Researcher: The target is an AlpA family transcriptional regulator from Pseudomonadota: MQMDIDVATQRPHRLIRLAEVKYLSGLCRSAIYARIACGEFPAPRKLGRVSVWVEAEVDQWILDVAQTQKGGNL

The starting binder is a nanobody: QLQLVESGGGLVQAGGSMRLSCAASGSFDSNVEGWHRQAPGKQRELVAAIVGDETYYDDSVKGRFTISRDNTKNTVYLQMNSLKVEDTAVYYCARPPSSDYKTRYWGQGTQVTVSS

Folding the sequences together gives this model.
């Protein structure tokens, strides 16, 4: 039986660093930061001296981008 | 309530320097601050930003502008050196609330006019 990830399944809360954000989003560092400053990508949180992203927020951004392309918007 | 107030704008000759300030009142959880500008008849454009401990600059201002933060005063600065006539614009600071990156608070703007 092939394992599927059900979108309705409650996701674990993961904090991720820039390297994984780049991997998941397909964006380079400068594109990520520019989008954040323009309100077009999830902002990181500060955890001590490091910046971390909530993975679920990045995942939601990916879904939103897919929806915008389907609807003919950016 | 979150409010942002820009100051430090004015008239300056080309080649000159100017420092803008953006004072925030209220609490911000996010570590993102940005400076944007809007020249007459143009769309507002991002100039510089701080995201966490990293900075971003538009190519048109790299090496001339420096963004910095003073967390003890809840204030963000934009140091502008080697100013050019094309830097003439209304400058706005912007800051998102903590986790809602689609909502941003804007200041009222401060005019920077660079004369030749």
């Amino acid at each position: 039986m092939q394992m599927d990830i059900d979108v309705a399944t409650q996701r674990p809360h993961r904090l991720i660093r820039l390297a994984e954000v780049k991997y998941l989003s397909g964006l380079c560092r400068s594109a990520i930061y520019a989008r954040i400053a323009c309100g077009e990508f999830p902002a990181p949180r500060k955890l001590g001296r490091v910046s971390v992203w909530v993975e679920a927020e990045v995942d939601q951004w990916i879904l939103d981008v897919a929806q915008t392309q389907k609807g003919g918007n950016l | 309530q979150l409010q942002l107030v820009e100051s430090g704008g004015g008239l300056v000759q080309a080649g000159g320097s100017m420092r803008l300030s953006c004072a925030a009142s209220g609490s911000f959880d996010s570590n993102v601050e940005g400076w944007h500008r809007q020249a007459p008849g143009k769309q507002r454009e991002l100039v510089a930003a701080i995201v966490g401990d990293e900075t971003y600059y538009d190519d048109s201002v790299k090496g001339r502008f420096t963004i910095s933060r003073d967390n003890t005063k809840n204030t963000v600065y934009l140091q502008m050196n080697s100013l050019k006539v094309e830097d003439t614009a209304v400058y706005y600071c912007a800051r998102p609330p903590s986790s809602d990156y689609k909502t941003r608070y804007w200041g009222q703007g401060t005019q920077v006019t660079v004369s030749s």

How does it sit?

Modeller: Every structure and binding outcome here is computed, with no experiment behind it. Numbering is sequential, not an antibody scheme. The binder's V32, L46, V51 and Y56 cover the target helix around Y33 to C38, while its Y101 and R104 reach the following loop. Binder E54 and D53 form salt bridges with target R29 and K46, respectively.

Researcher: Does the V32L, Y101V variant show enhanced affinity over this baseline?

Modeller: No, predicted affinity is diminished. Binder V32 rests on target I36 and binder Y101 on the target's G39 to P42 loop, but the variant cannot be placed reliably. Valine may cover too little of that loop, though either mutation could be responsible.

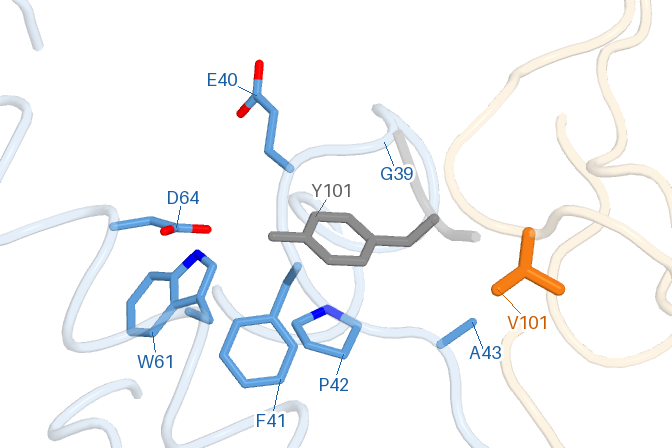
Y101V overlaid on the baseline pose near target G39 to A43, with the old side chain gray, the new one orange and target residues blue. Dashes in these pictures mark polar contacts in a single prediction; the description keeps to bonds found in a majority of the models.

Researcher: Would E54Y with P96I bind any differently?

Modeller: Yes, more strongly in the prediction, so this becomes the baseline. Y54 trades the salt bridge for packing against target R29 and still meets Y33. I96 reaches target A37, where proline had no consistent contact, and binder N31 gains a hydrogen bond to the target's P44 backbone. Added nonpolar contact may help, but neither mutation is isolated.

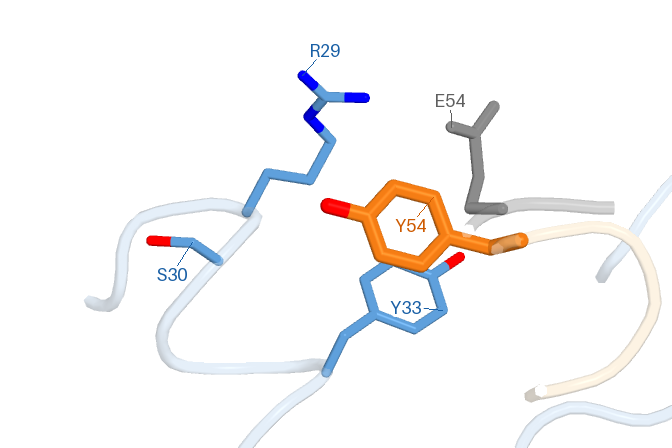
E54Y beside target R29, S30 and Y33.

Researcher: Do G52P, Y56F and I96V leave binding unchanged?

Modeller: No, predicted binding goes down. P52 gains contact with target P44 and K46, but F56 shifts from target A34 to A37, which the shorter V96 no longer holds. Binder V32, L46 and V51 also lose some packing, suggesting a poorer overall fit.

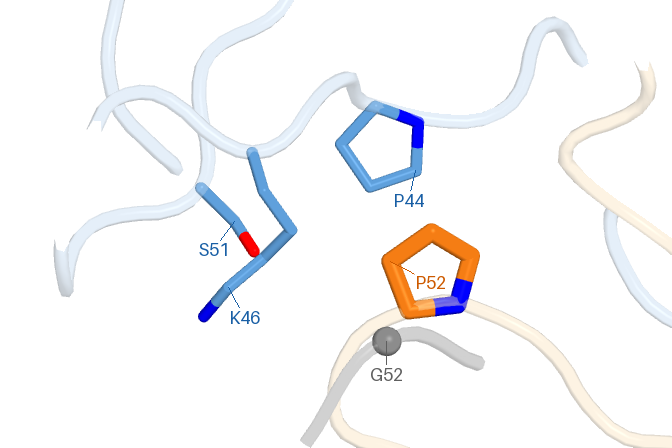
G52P beside target P44, K46 and S51.

Researcher: What's the likely effect of Y54D?

Modeller: Likely a gain in binding, and it is carried forward. Where tyrosine only packed, aspartate restores the salt bridge to target R29 and hydrogen bonds to Y33. The binder's T55 backbone also bonds to that arginine, although binder D53 loses its salt bridge. A short acid seems well placed to serve both target side chains.

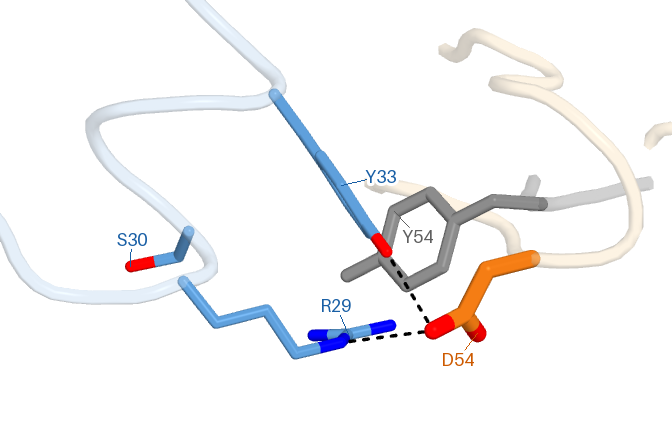
Y54D beside target R29, S30 and Y33.

Researcher: Could N31W, S98Q and K102Y give a tighter hold?

Modeller: No, the modelled hold is far looser, with no dependable pose. Binder N31 had met target K46 and hydrogen bonded to S51, while the other two positions only grazed the target. Tryptophan may be too bulky there, but the cause is unresolved.

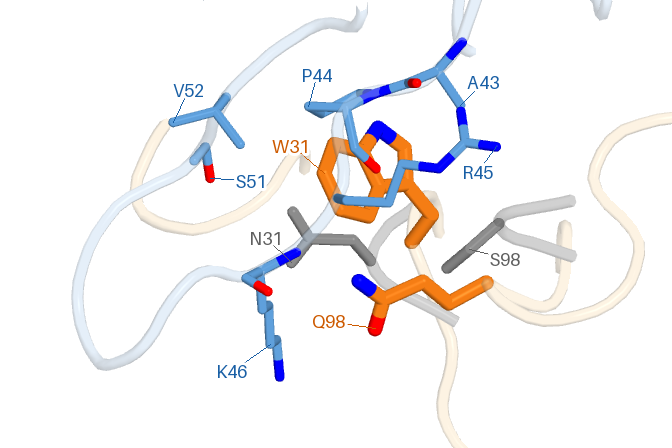
N31W and S98Q overlaid on the baseline pose near target P44, R45, K46 and S51.

Researcher: Is V51N with T55W expected to keep, gain or lose binding?

Modeller: It is likely to lose a great deal, and its placement is uncertain. V51 sits against target Y33, I36 and P44, a nonpolar patch that probably suits asparagine poorly. Tryptophan might also disturb the bond from the binder's T55 backbone to target R29.

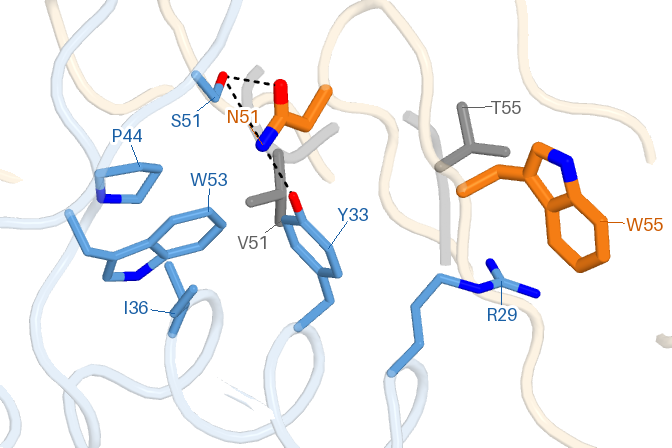
V51N and T55W near target R29, Y33, I36 and P44.

Researcher: Do D54E, T55D and R104F enhance affinity?

Modeller: No, computed affinity is greatly diminished. E54 keeps the salt bridge to target R29 but loses the hydrogen bond to Y33, and position 55 loses its backbone bond to that arginine. F104 spreads from target C38 onto A37 and G39. The lost polar contacts may outweigh that packing.

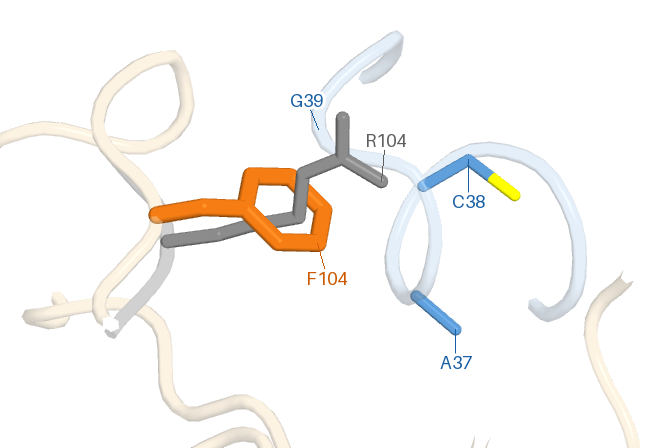
R104F beside target A37, C38 and G39.

Researcher: Would V51I, Y101W and R104I change how well it binds?

Modeller: Yes, it is predicted to bind more strongly, and all three join the baseline. I51 brings a larger side chain to the same nonpolar patch. W101 adds target E40 to its loop contacts, and I104 covers target G39 as well as C38. Fuller hydrophobic packing is a plausible shared explanation.

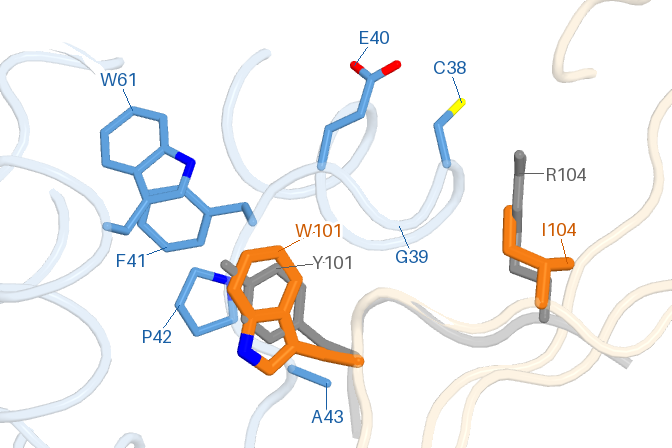
Y101W and R104I beside target C38 to A43 and W61.

Researcher: Does W101Y alone leave binding unchanged?

Modeller: No, predicted binding drops sharply. Tryptophan spans target G39 to A43, whereas the tyrosine variant finds no reliable pose. The larger ring seems important in this baseline, although earlier designs docked with tyrosine, and the contacts don't explain that difference.

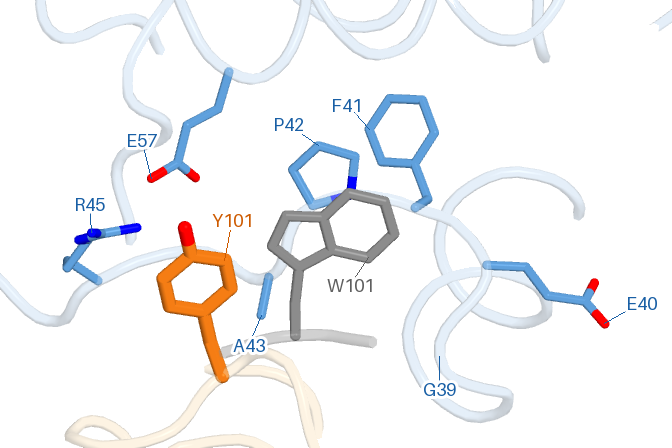
W101Y overlaid on the baseline pose near target G39 to A43.

Researcher: What should we expect from G52S, I96M and W101M?

Modeller: Likely a large loss in binding, with no clear docking position. G52 only brushed target S51, but I96 rested on target A37 and W101 covered the loop. Flexible methionines may be poor substitutes for those firmer shapes.

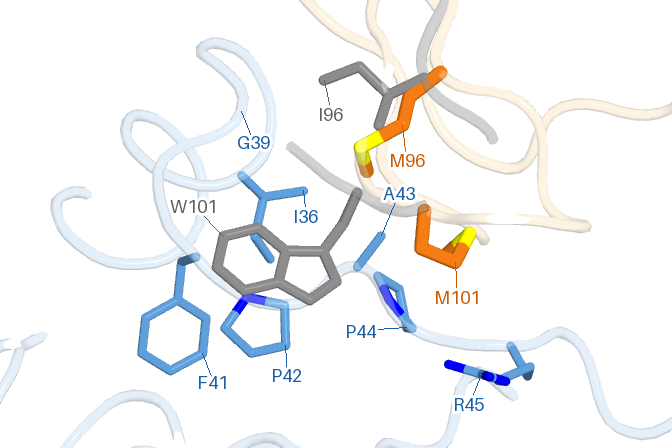
W101M and I96M overlaid on the baseline pose near target I36, G39, F41 and P42.

Researcher: Could I51L, S98I and K102S tighten the hold?

Modeller: No, the predicted hold is much looser and the pose uncertain. Leucine changes the shape facing target Y33, I36 and P44, and isoleucine lacks the hydroxyl that binder S98 offers the target's P44 backbone. Either could matter, while K102 had only a glancing contact with target G39.

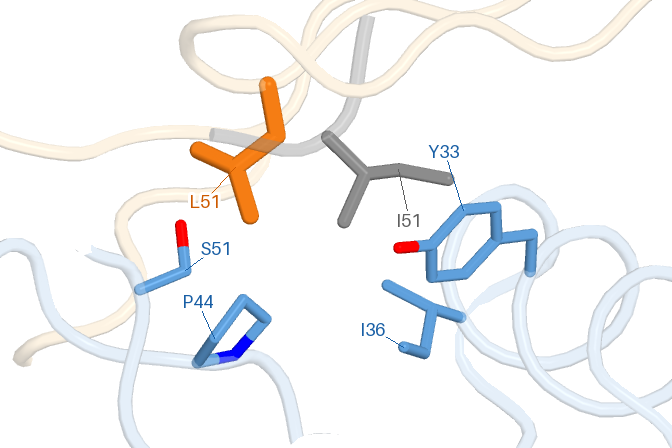
I51L overlaid on the baseline pose near target Y33, I36 and P44.

Researcher: Should K102R keep, gain or lose binding?

Modeller: It is likely to keep it, and the baseline retains lysine. Arginine forms a salt bridge with target D64, where lysine merely skimmed G39. The new pair may gain little over interacting with water.

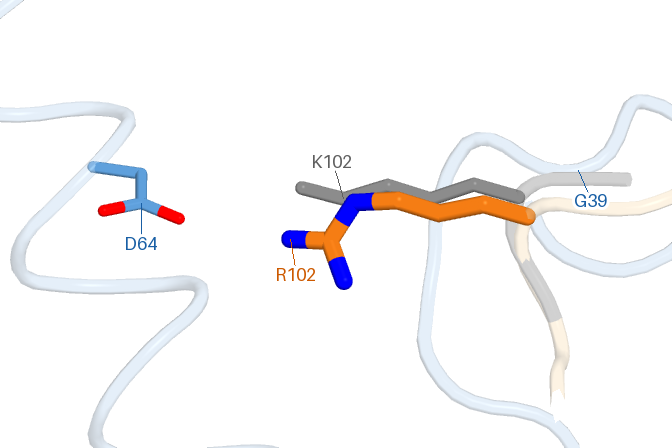
K102R beside target G39 and D64.

Researcher: Does the S98Y, K102L, I104R variant show enhanced affinity?

Modeller: No, modelled affinity is much lower. Y98 lies against target R45 but gives up serine's hydrogen bonds to target P44 and R45. R104 bonds to the target's C38 backbone but loses the packing on G39, and L102 stays marginal. The losses at 98 and 104 are plausible causes.

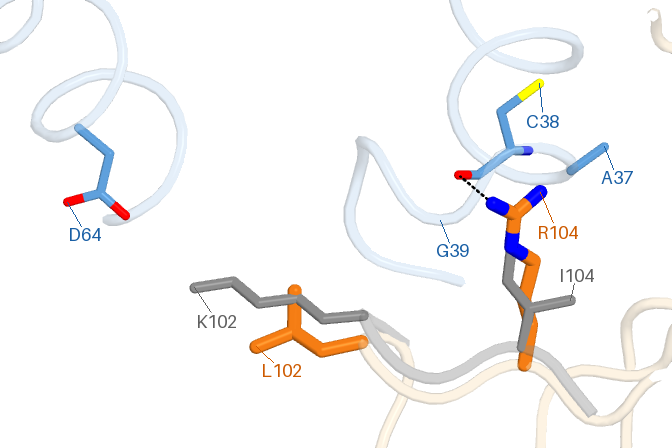
I104R and K102L near target A37, C38, G39 and D64.

Researcher: Would A49I, Y56W and W101D bind any differently?

Modeller: Yes, far more weakly by prediction, with no trustworthy pose. Aspartate replaces a broad ring with a negative charge near target E40, which is probably unfavorable. Added bulk could also interfere, since A49 lay just beside target A37 and Y56 against target S30, Y33 and A34.

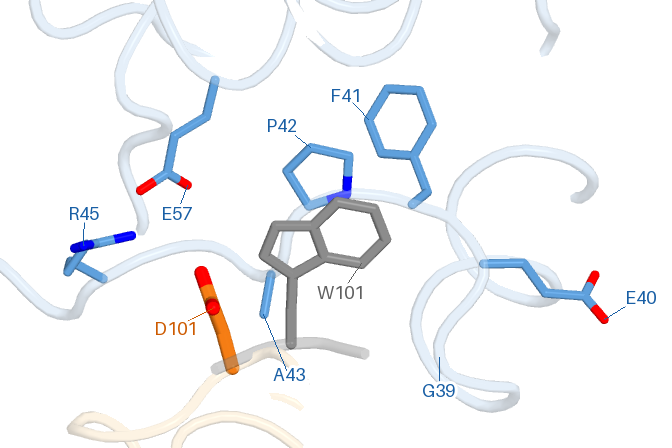
W101D overlaid on the baseline pose near target G39 to A43.

Researcher: Does S99W leave binding unchanged?

Modeller: Yes, essentially unchanged in the prediction, so serine stays. It hardly meets target R45, and tryptophan finds no lasting contact, so the ring apparently adds nothing. Binder S98 loses its backbone bond to target R45 without evident cost.

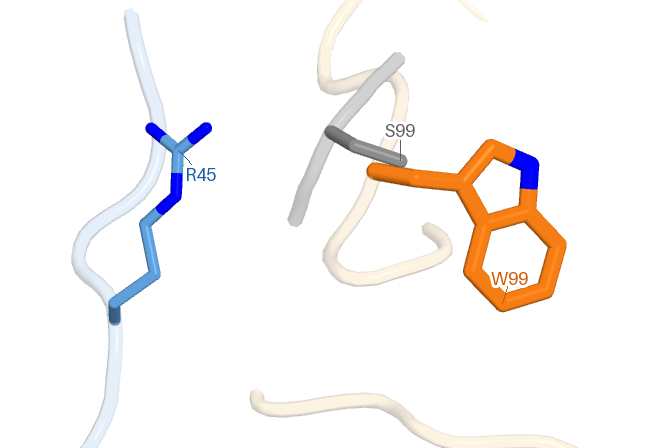
S99W near target R45.

Researcher: What's the likely effect of I51A, D54A and I104Y?

Modeller: Likely a large loss in binding, and the variant has no settled placement. The alanines remove bulk facing the target's nonpolar patch and the acid that engages target R29 and Y33. That could suffice, but tyrosine near target C38 and G39 may contribute.

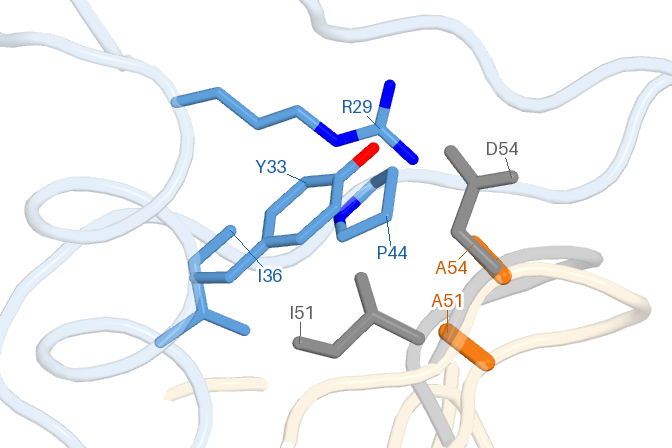
D54A and I51A overlaid on the baseline pose near target R29, Y33, I36 and P44.

Researcher: Could S98P, W101Y and I104P give a tighter hold?

Modeller: No, the computed hold stays similar and the baseline stands. P98 keeps the backbone bond to target R45 but not the bond to P44, Y101 covers the loop short of target A43, and P104 only grazes target C38 and G39. Binder H36 now meets target C38, and binder K102 pairs with target D64. These gains, or stiffening by the prolines, may explain why tyrosine is tolerated here.

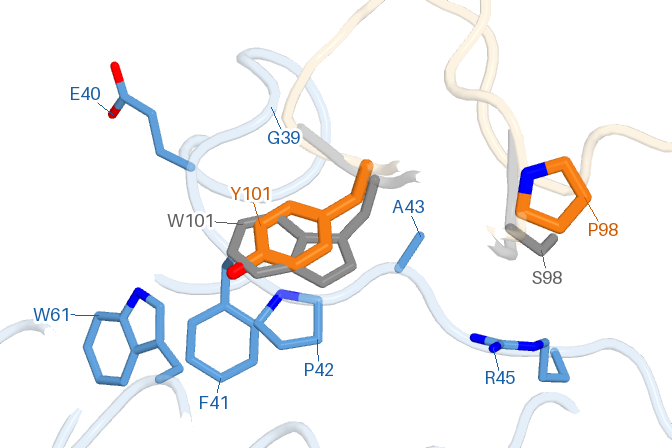
W101Y and S98P near target G39 to A43 and R45.

Researcher: Are N31M, D53W and S98T expected to keep, gain or lose binding?

Modeller: They are likely to keep it, and are not carried forward. M31 and T98 exchange hydrogen bonds to the target's P44 backbone for packing around R45. W53 gives up the salt bridge to target K46, lies against target K46, R49 and V50, and hydrogen bonds to G48 and S51. Gains and losses appear to balance.

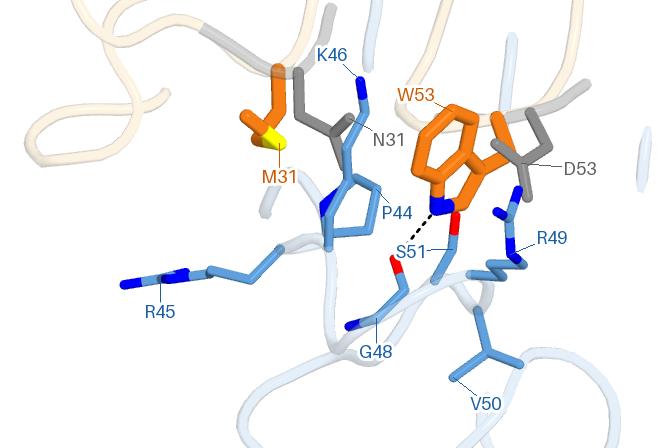
D53W and N31M near target P44 to K46 and G48 to S51.

Researcher: Which design comes out best overall?

Modeller: The one carrying V51I, E54D, P96I, Y101W and R104I, with a confidently modelled interface and far better predicted binding than the start: QLQLVESGGGLVQAGGSMRLSCAASGSFDSNVEGWHRQAPGKQRELVAAIIGDDTYYDDSVKGRFTISRDNTKNTVYLQMNSLKVEDTAVYYCARIPSSDWKTIYWGQGTQVTVSS

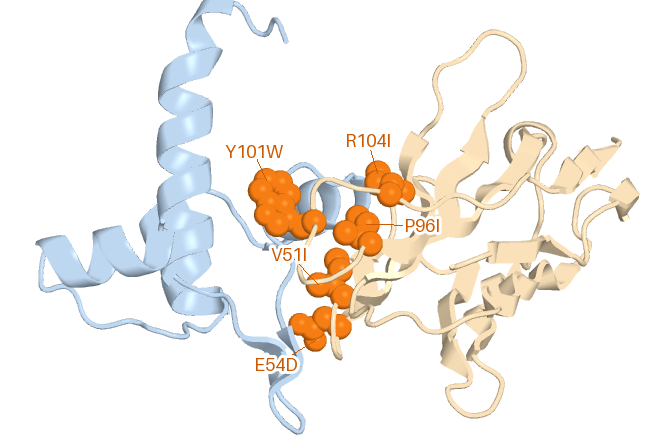
The final complex, with the target pale blue, the binder pale orange and side chains that differ from the start as orange spheres.

Researcher: What does this target want from a binder?

Modeller: The predictions favor nonpolar cover along the target's helix and adjoining loop. Binder I51 fits target Y33, I36 and P44, I96 meets target A37, and I104 covers target C38 and G39, supported by binder V32, L46 and Y56. Those isoleucines arrived with other mutations, so their individual worth is uncertain.

Single mutations give firmer support to a short acid at binder 54, facing target R29 and Y33, and a broad aromatic at 101, across target G39 to A43. Tryptophan is favored there, with tyrosine serving only in some backgrounds. Binder N31, D53 and S98 add polar contacts that can be traded for others.

The predictions disfavor combinations that shrink 51 or make it polar, remove the ring at 101, or put large side chains at 98. Extra bulk at 99 or an added salt bridge at 102 brings no expected gain.